Designing a minibinder against a 3'-5' exoribonuclease

Target exoribonuclease sequence: MRYFLDTEFNGFCGDLISIALVPEDERQTPFYAAIECSSPTPWVVEHVLPVLKIEPVPRTRVADLFADYLSDDPRPVLVADWPEDIAHAARLLVTGPGLMKPVRNIRFELVDGELVSSGASSAVPHNAYHDALRLRADVLAYEARLAM

Starting binder sequence: MTFDDLESLIADAGFEVKEVGRDPDGNTVEFVFEVGDFIVIVTVETDPDDPARFYIDIDIYFDDDDDDDDEVFKALSIIVFLVHALLRRRR

Backbone model:
Amino acid sequence: MRYFLDTEFNGFCGDLISIALVPEDERQTPFYAAIECSSPTPWVVEHVLPVLKIEPVPRTRVADLFADYLSDDPRPVLVADWPEDIAHAARLLVTGPGLMKPVRNIRFELVDGELVSSGASSAVPHNAYHDALRLRADVLAYEARLAM
Amino acid sequence: MTFDDLESLIADAGFEVKEVGRDPDGNTVEFVFEVGDFIVIVTVETDPDDPARFYIDIDIYFDDDDDDDDEVFKALSIIVFLVHALLRRRR
């Protein structure tokens, strides 16, 4: 199944702050988790942390929850519009010796965010869950236009 | 821009590519990297019907007791960023 992926992180190549998976099937519960950021940049302090809306937990716990969330899917497809989102998701799956096995056959789909964009903002910009909801809406609308 | 161009960009960035595989139709390329104690296999596939999109399969294999997954993150970030830049340049 497809999951629309978004992350927030602490500057370029910075530590992961939050991650969301929004399933294409709206009947499935989304995934949203956050990690405490010990040395946030000024921009993260101003724009990301105030809208987080979830209590942070240790990174190792997020990695376990993320792998567990995907473990029942025989072929998860993570769709993102930014390459660092994919890198953060892939790294979370390297949570210890052998842990990668539950989510083998994961596929990433990178979309051109400028081509798929409707121009609409997410309901809560810089919140990974709401930004992933916006991504799902934009990608599905784009695909509907292609099918014409 | 072609997968040959992507291979050249990866080599110019200083990554050691252990193996490269290509589909005869030119839509798929597979890179095998050795990154520290990890073997990272990245497959990039273009969508012939949608220039706004491509697919990335990432398989990561590692030995026990790995304590430096930051190198894997940096390598994956750079590879995906290069593929994204290649996709945008085709516009």

The site includes a target strand, Arg107 to Val111, which pairs with the binder's fourth strand, and a target helix beginning around Pro83, which faces the binder's second helix. Nearby loops and helices line the edges. All structures and binding effects here are computed and would need checking in the laboratory. Each variant adds binder mutations to the parent sequence, the best design up to that point.

What do Arg53Leu and Tyr55Pro do in the fourth strand? They are predicted to diminish binding, and the variant cannot be placed reliably. The parent's Arg53 forms salt bridges with target Glu109 and Glu143, while Tyr55 rests against Glu109. Leucine removes the charge and proline suits strands poorly, so either could be responsible.

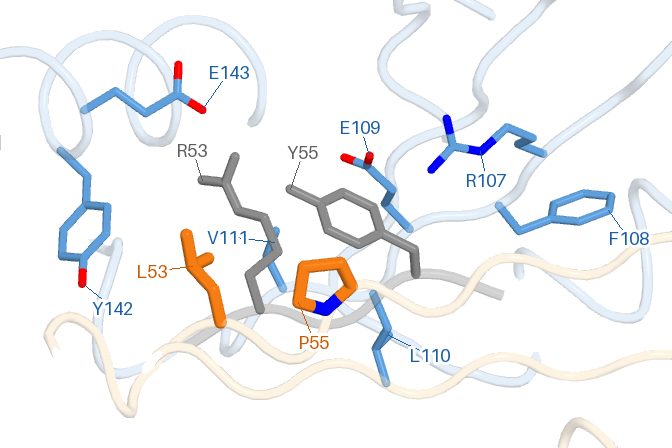
Arg53Leu and Tyr55Pro near target Glu109 and Glu143, with old side chains gray, new ones orange and target residues blue. These views use one predicted model apiece and draw its polar contacts as dashes; the description keeps to bonds found in a majority of the models.

How does Tyr61Phe, farther along that strand, fare? Predicted binding is essentially unchanged. Tyrosine has no consistent partner and phenylalanine only grazes target Met100, so the hydroxyl seems to matter little.

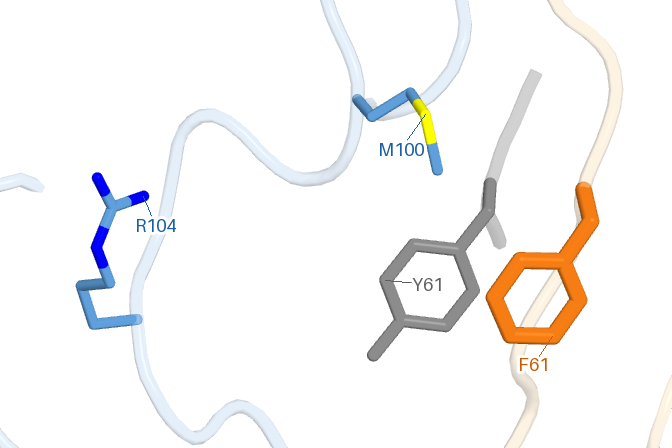
Tyr61Phe near target Met100 and Arg104.

What follows from Arg88Gln and Arg91Glu at the binder's C-terminal end? Predicted binding stays about level. Binder Arg91 gives up a salt bridge with target Asp112 and contact with Leu115, and position 88 loses its faint contacts with Asp112 and Glu114. Neither positive charge appears essential.

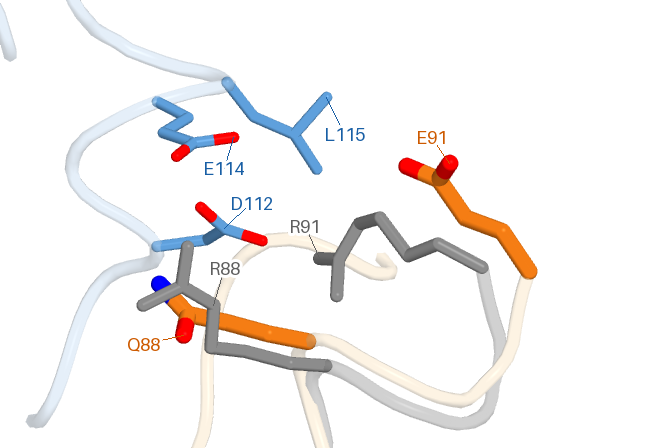
Arg88Gln and Arg91Glu near target Asp112, Glu114 and Leu115.

What is the effect of Asp65Pro, in the loop after the fourth strand? It is predicted to boost binding and enters the parent sequence. Aspartate only brushes target Pro97, whereas proline nestles against it and may also stiffen the loop. Elsewhere, binder Leu87 and Arg88 gain contacts with target Asp112 and Glu114, respectively, although binder Phe81 loses touch with Trp82.

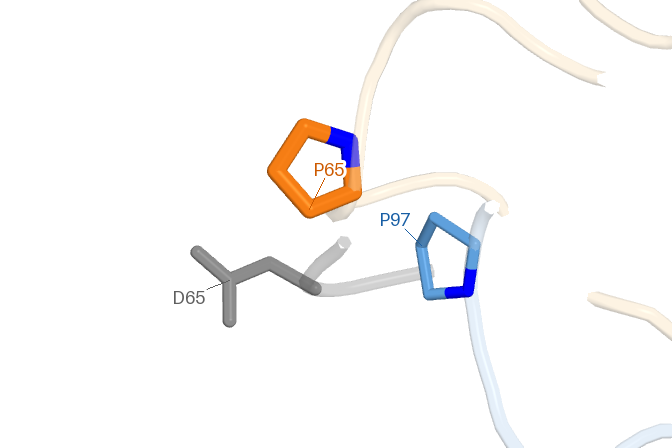
Asp65Pro beside target Pro97.

What happens with Arg91Leu, at the binder's last residue? This mutation is predicted to diminish binding sharply, leaving no dependable binding mode. The arginine pairs with target Asp112 and Glu114 and lies against Leu115. Lost charge is an incomplete explanation, since glutamate was tolerated in an earlier variant. This exposed position may simply prefer a polar residue.

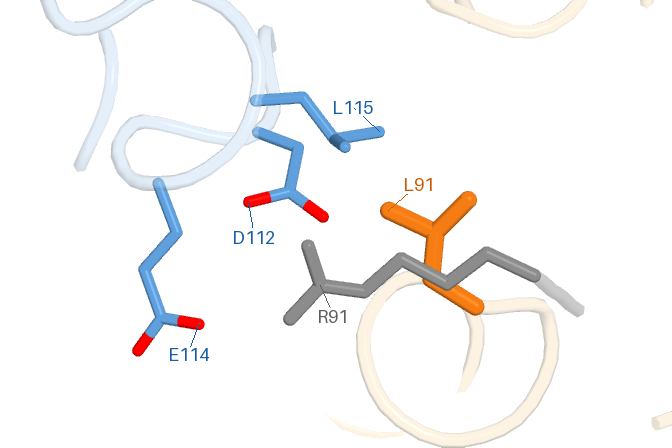
Arg91Leu, overlaid on the earlier design's pose, near target Asp112, Glu114 and Leu115.

How do two loop mutations, Asp50Phe and Asp69Leu, perform? Together they are predicted to diminish binding greatly, and the complex becomes uncertain. Binder Asp50 hydrogen-bonds to target Tyr142, and Asp69 forms a salt bridge with target Arg91. Hydrophobic side chains can make neither interaction, but their separate costs are unknown.

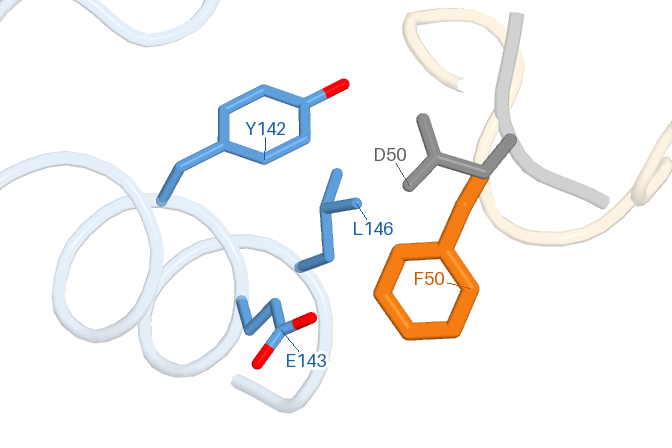
Asp50Phe near target Tyr142, Glu143 and Leu146.

What about Ile58Lys in the fourth strand with Phe62Tyr just beyond it? Predicted binding falls steeply, and no reliable arrangement emerges. Binder Ile58 sits against target Ala90 and Phe108, and Phe62 against Gly96, Pro97 and Gly98. Placing a charge among nonpolar neighbors is a plausible cause, though the added hydroxyl could contribute.

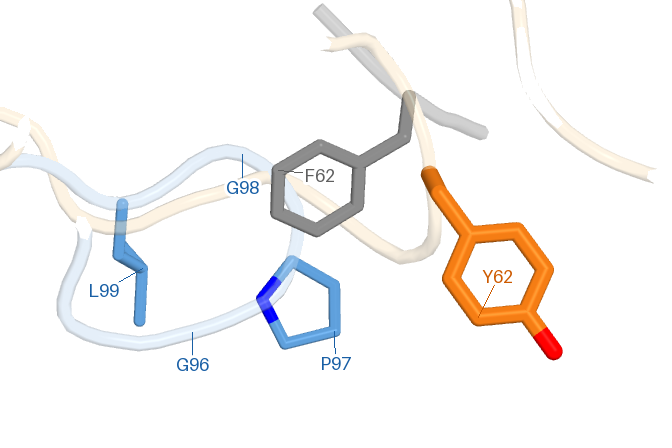
Phe62Tyr, overlaid on the earlier design's pose, near target Gly96 to Leu99.

How does the second helix respond to Asp70Tyr and Val80Trp? The pair is predicted to diminish binding severely, with the binder's placement unresolved. Asp70 pairs with target Arg91, and Val80 fits against target Pro83 and Ile86. Tyrosine forfeits the salt bridge, and tryptophan may be too bulky for valine's space.

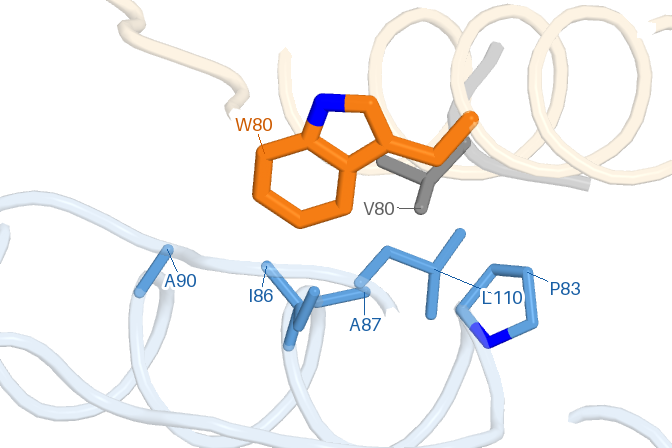
Val80Trp near target Pro83, Ile86 and Ala87.

What comes of Phe54Val and Asp59Asn, both in the fourth strand? They are predicted to boost binding greatly, and both join the parent sequence. Valine keeps the backbone hydrogen bond to target Leu110 and adds close packing against it, while binder Leu87 also reaches Leu110. Position 59 has no regular partner before or after. A snugger fit around Leu110 is a reasonable inference, but neither mutation is tested alone.

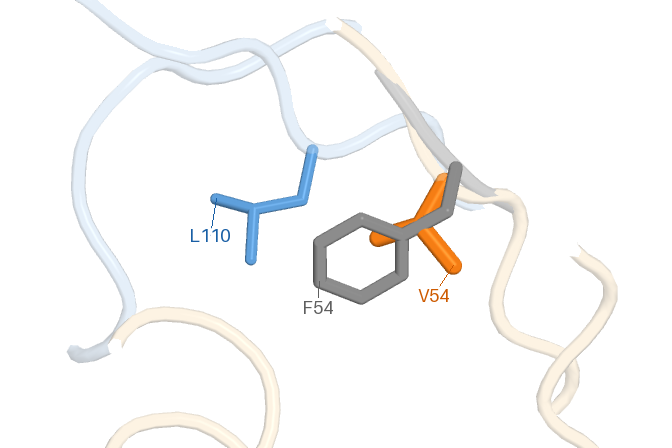
Phe54Val beside target Leu110.

What do Ile56Gln in that strand and Arg88Gly in the second helix bring? They are predicted to diminish binding drastically, and the docking becomes unreliable. Binder Ile56 makes a backbone hydrogen bond with target Phe108 and leans on Leu110, while Arg88 pairs with Glu114. Glutamine may suit this hydrophobic patch poorly, and glycine may loosen the helix.

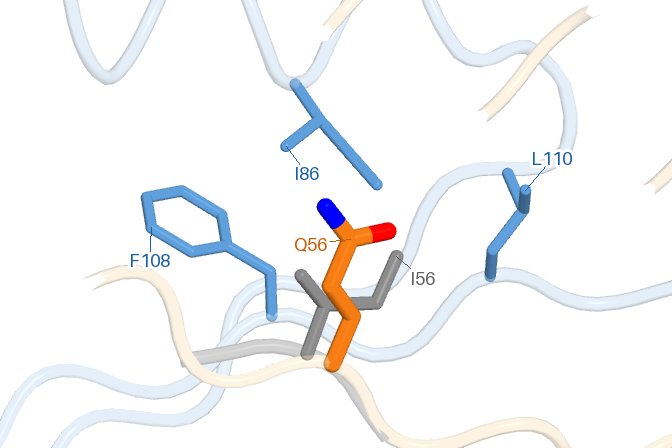
Ile56Gln near target Ile86, Phe108 and Leu110.

How do Asp50Asn in a loop and Ser77Val in the second helix fare? This variant is predicted to boost binding and becomes the parent sequence. Position 50 trades its hydrogen bond to target Tyr142 for contact with Leu146. Serine barely reaches the target, whereas valine presses against Phe12, Cys13 and Glu84. That extra packing may outweigh a few contacts lost elsewhere, though the credit could be shared.

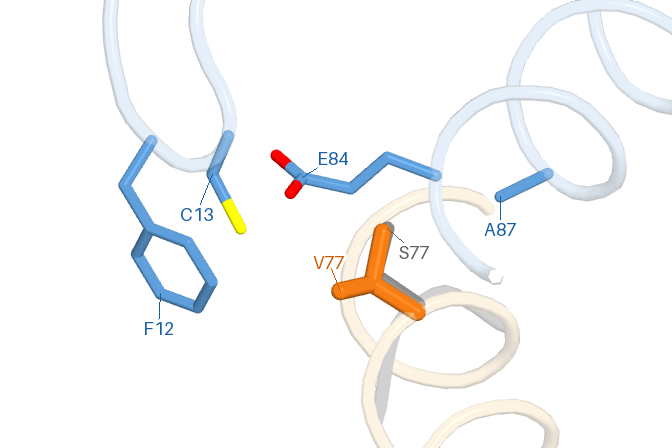
Ser77Val near target Phe12, Cys13, Glu84 and Ala87.

What does Val29Ala do in the binder's second strand? It leaves predicted binding much the same. Neither side chain engages the target consistently, so there is little at the interface to gain or lose.

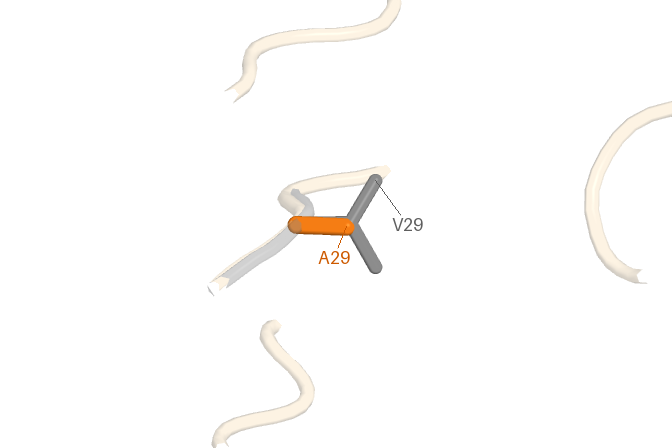
Val29Ala, with no target residue close enough to draw.

What results from Tyr55Asp in the fourth strand with Asp69Thr in the following loop? The combination is predicted to diminish binding. Tyrosine lies against target Arg107 and Glu109, whereas aspartate brings a like charge near Glu109, and binder Arg53 loses its salt bridge to Glu143. Threonine replaces the salt bridge to target Arg91 with a hydrogen bond and adds contact with Val94. Repulsion at position 55 is one likely cost.

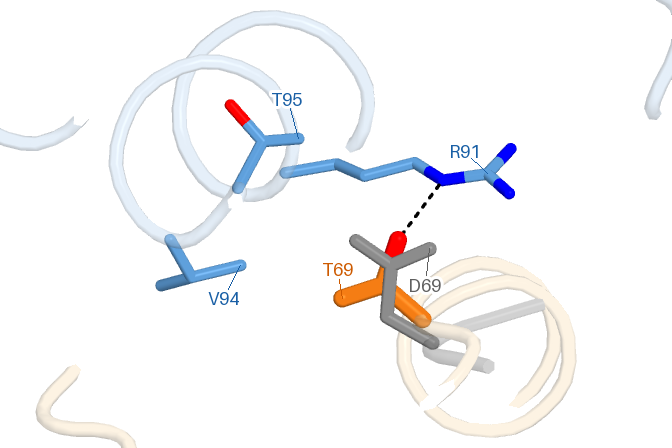
Asp69Thr near target Arg91, Val94 and Thr95.

How do Asp64Leu in that loop and Phe81Leu in the second helix perform? They are predicted to diminish binding. Binder Phe81 spans target Phe12, Trp82, Pro83 and Glu84, but leucine retains only Phe12 and Pro83. Position 64 merely shifts a glancing contact from target Met100 to Pro97. The missing ring is the likelier cause, though it is not isolated.

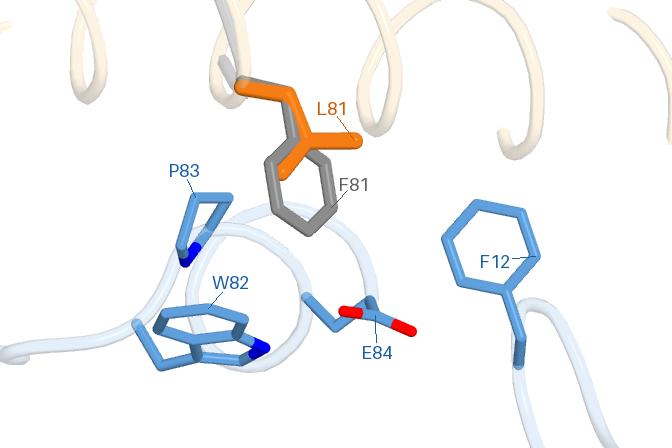
Phe81Leu near target Phe12, Trp82, Pro83 and Glu84.

What happens when Asp70Glu lengthens a side chain in the second helix? Predicted binding holds roughly steady. The salt bridge with target Arg91 fades to a slight touch, suggesting that this pairing is dispensable, at least while the negative charge remains.

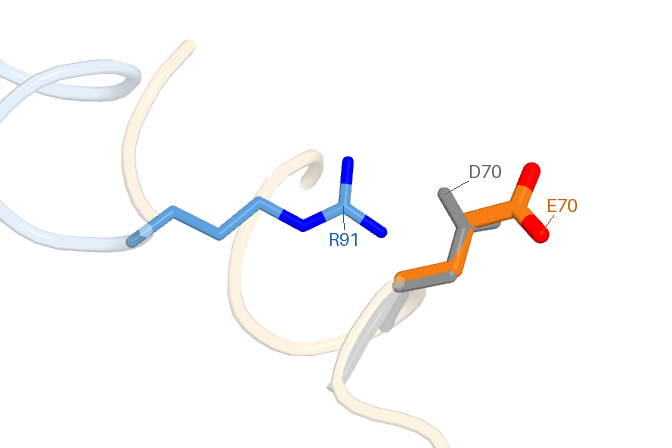
Asp70Glu beside target Arg91.

What about Phe38Tyr and Ile58Leu, in the third and fourth strands? They make little difference to predicted binding. Either ring at position 38 only skims target Val94. Leucine loses target Ala90 but keeps Phe108, consistent with position 58 accepting a similar hydrophobic side chain.

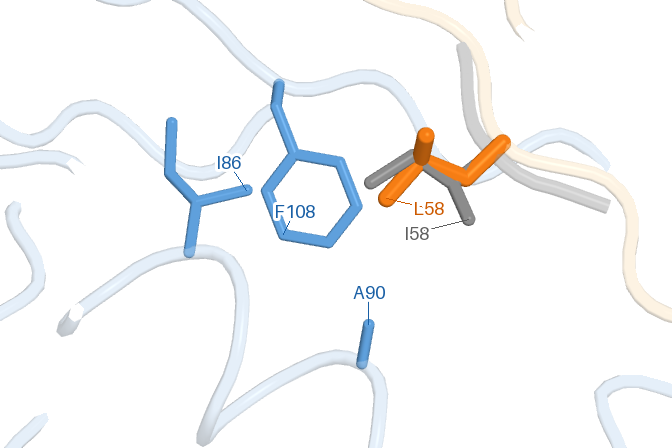
Ile58Leu near target Ile86, Ala90 and Phe108.

What follows from Val32Arg in the second strand with Arg88Glu in the second helix? Predicted binding is about the same. Position 32 has no lasting target contact either way. Glutamate gives up the salt bridges to target Asp112 and Glu114, while binder Arg91 settles against Glu114 and Leu115, perhaps compensating.

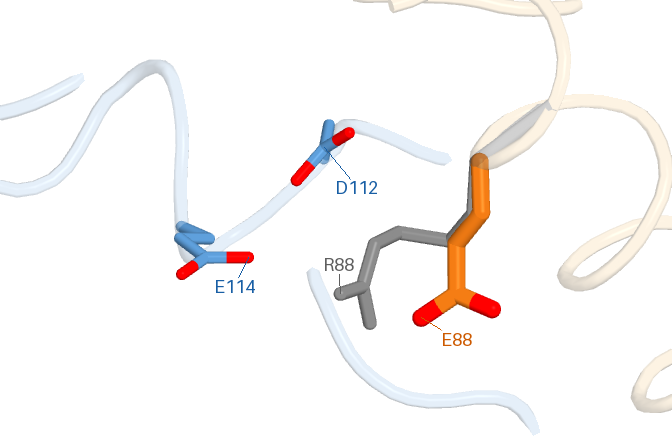
Arg88Glu near target Asp112 and Glu114.

What does Tyr55Asp do by itself? It is predicted to diminish binding. Again, packing against target Arg107 and Glu109 gives way to a like charge near Glu109, and binder Arg53 loses its salt bridge to Glu143. This mutation could therefore account for the earlier decline without Asp69Thr.

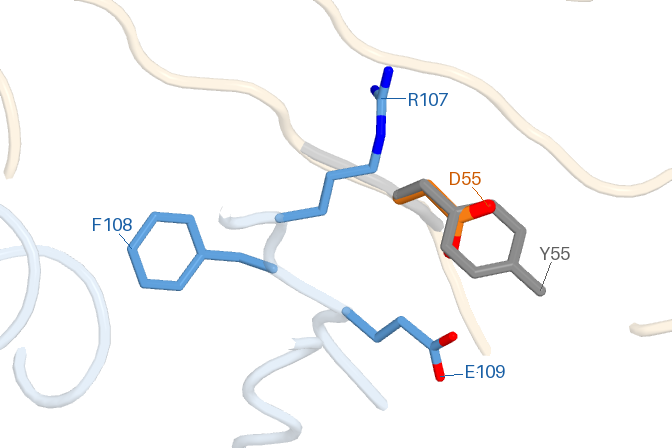
Tyr55Asp near target Arg107, Phe108 and Glu109.

How does Asp57Glu in the fourth strand combine with Arg88Glu? Predicted binding barely moves. Position 57 still touches target Arg107 but loses its salt bridge. Position 88 again loses its bridges to Asp112 and Glu114 as binder Arg91 gains packing nearby. These charge pairs appear to be optional.

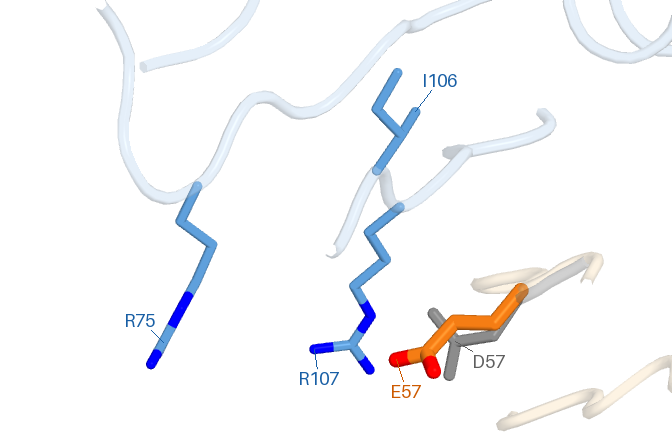
Asp57Glu near target Arg75, Ile106 and Arg107.

The best design overall carries Asp50Asn, Phe54Val, Asp59Asn, Asp65Pro and Ser77Val. It has a confidently modelled interface and is predicted to bind far better than the starting design.

Final binder sequence: MTFDDLESLIADAGFEVKEVGRDPDGNTVEFVFEVGDFIVIVTVETDPDNPARVYIDINIYFDDPDDDDDEVFKALVIIVFLVHALLRRRR

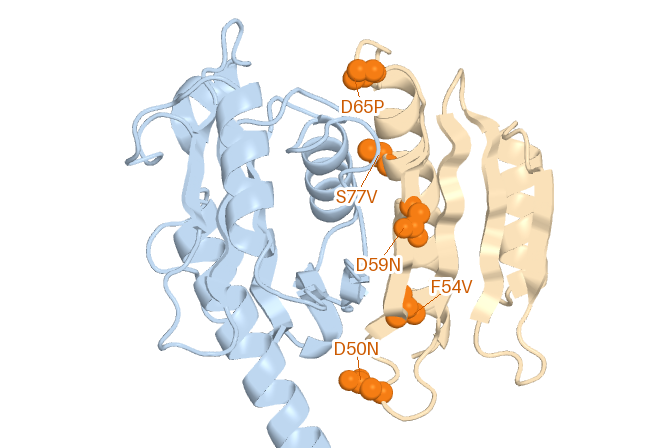
The final complex, with the target pale blue, the binder pale orange and side chains that differ from the start as orange spheres.

For this target, the predictions favor backbone pairing with the strand around Phe108 and Leu110, supported by aliphatic binder side chains: valine at 54, isoleucine at 56, and isoleucine or leucine at 58. On the binder's helix, they favor compact valines at 77 and 80 and an aromatic ring at 81, covering target Phe12, Cys13 and the region around Pro83. Tyrosine at 55 and proline at 65 suit the edges. Several of these preferences rest on paired mutations and remain tentative.

Salt bridges from binder positions 57, 70 and 88 seem less important than packing. The predictions argue against aspartate at 55 and leucine at binder position 91. Less conclusively, they also disfavor proline in the paired strand, polar residues at 56 or 58, a bulky residue at 80, and hydrophobic replacements at 50 and 69.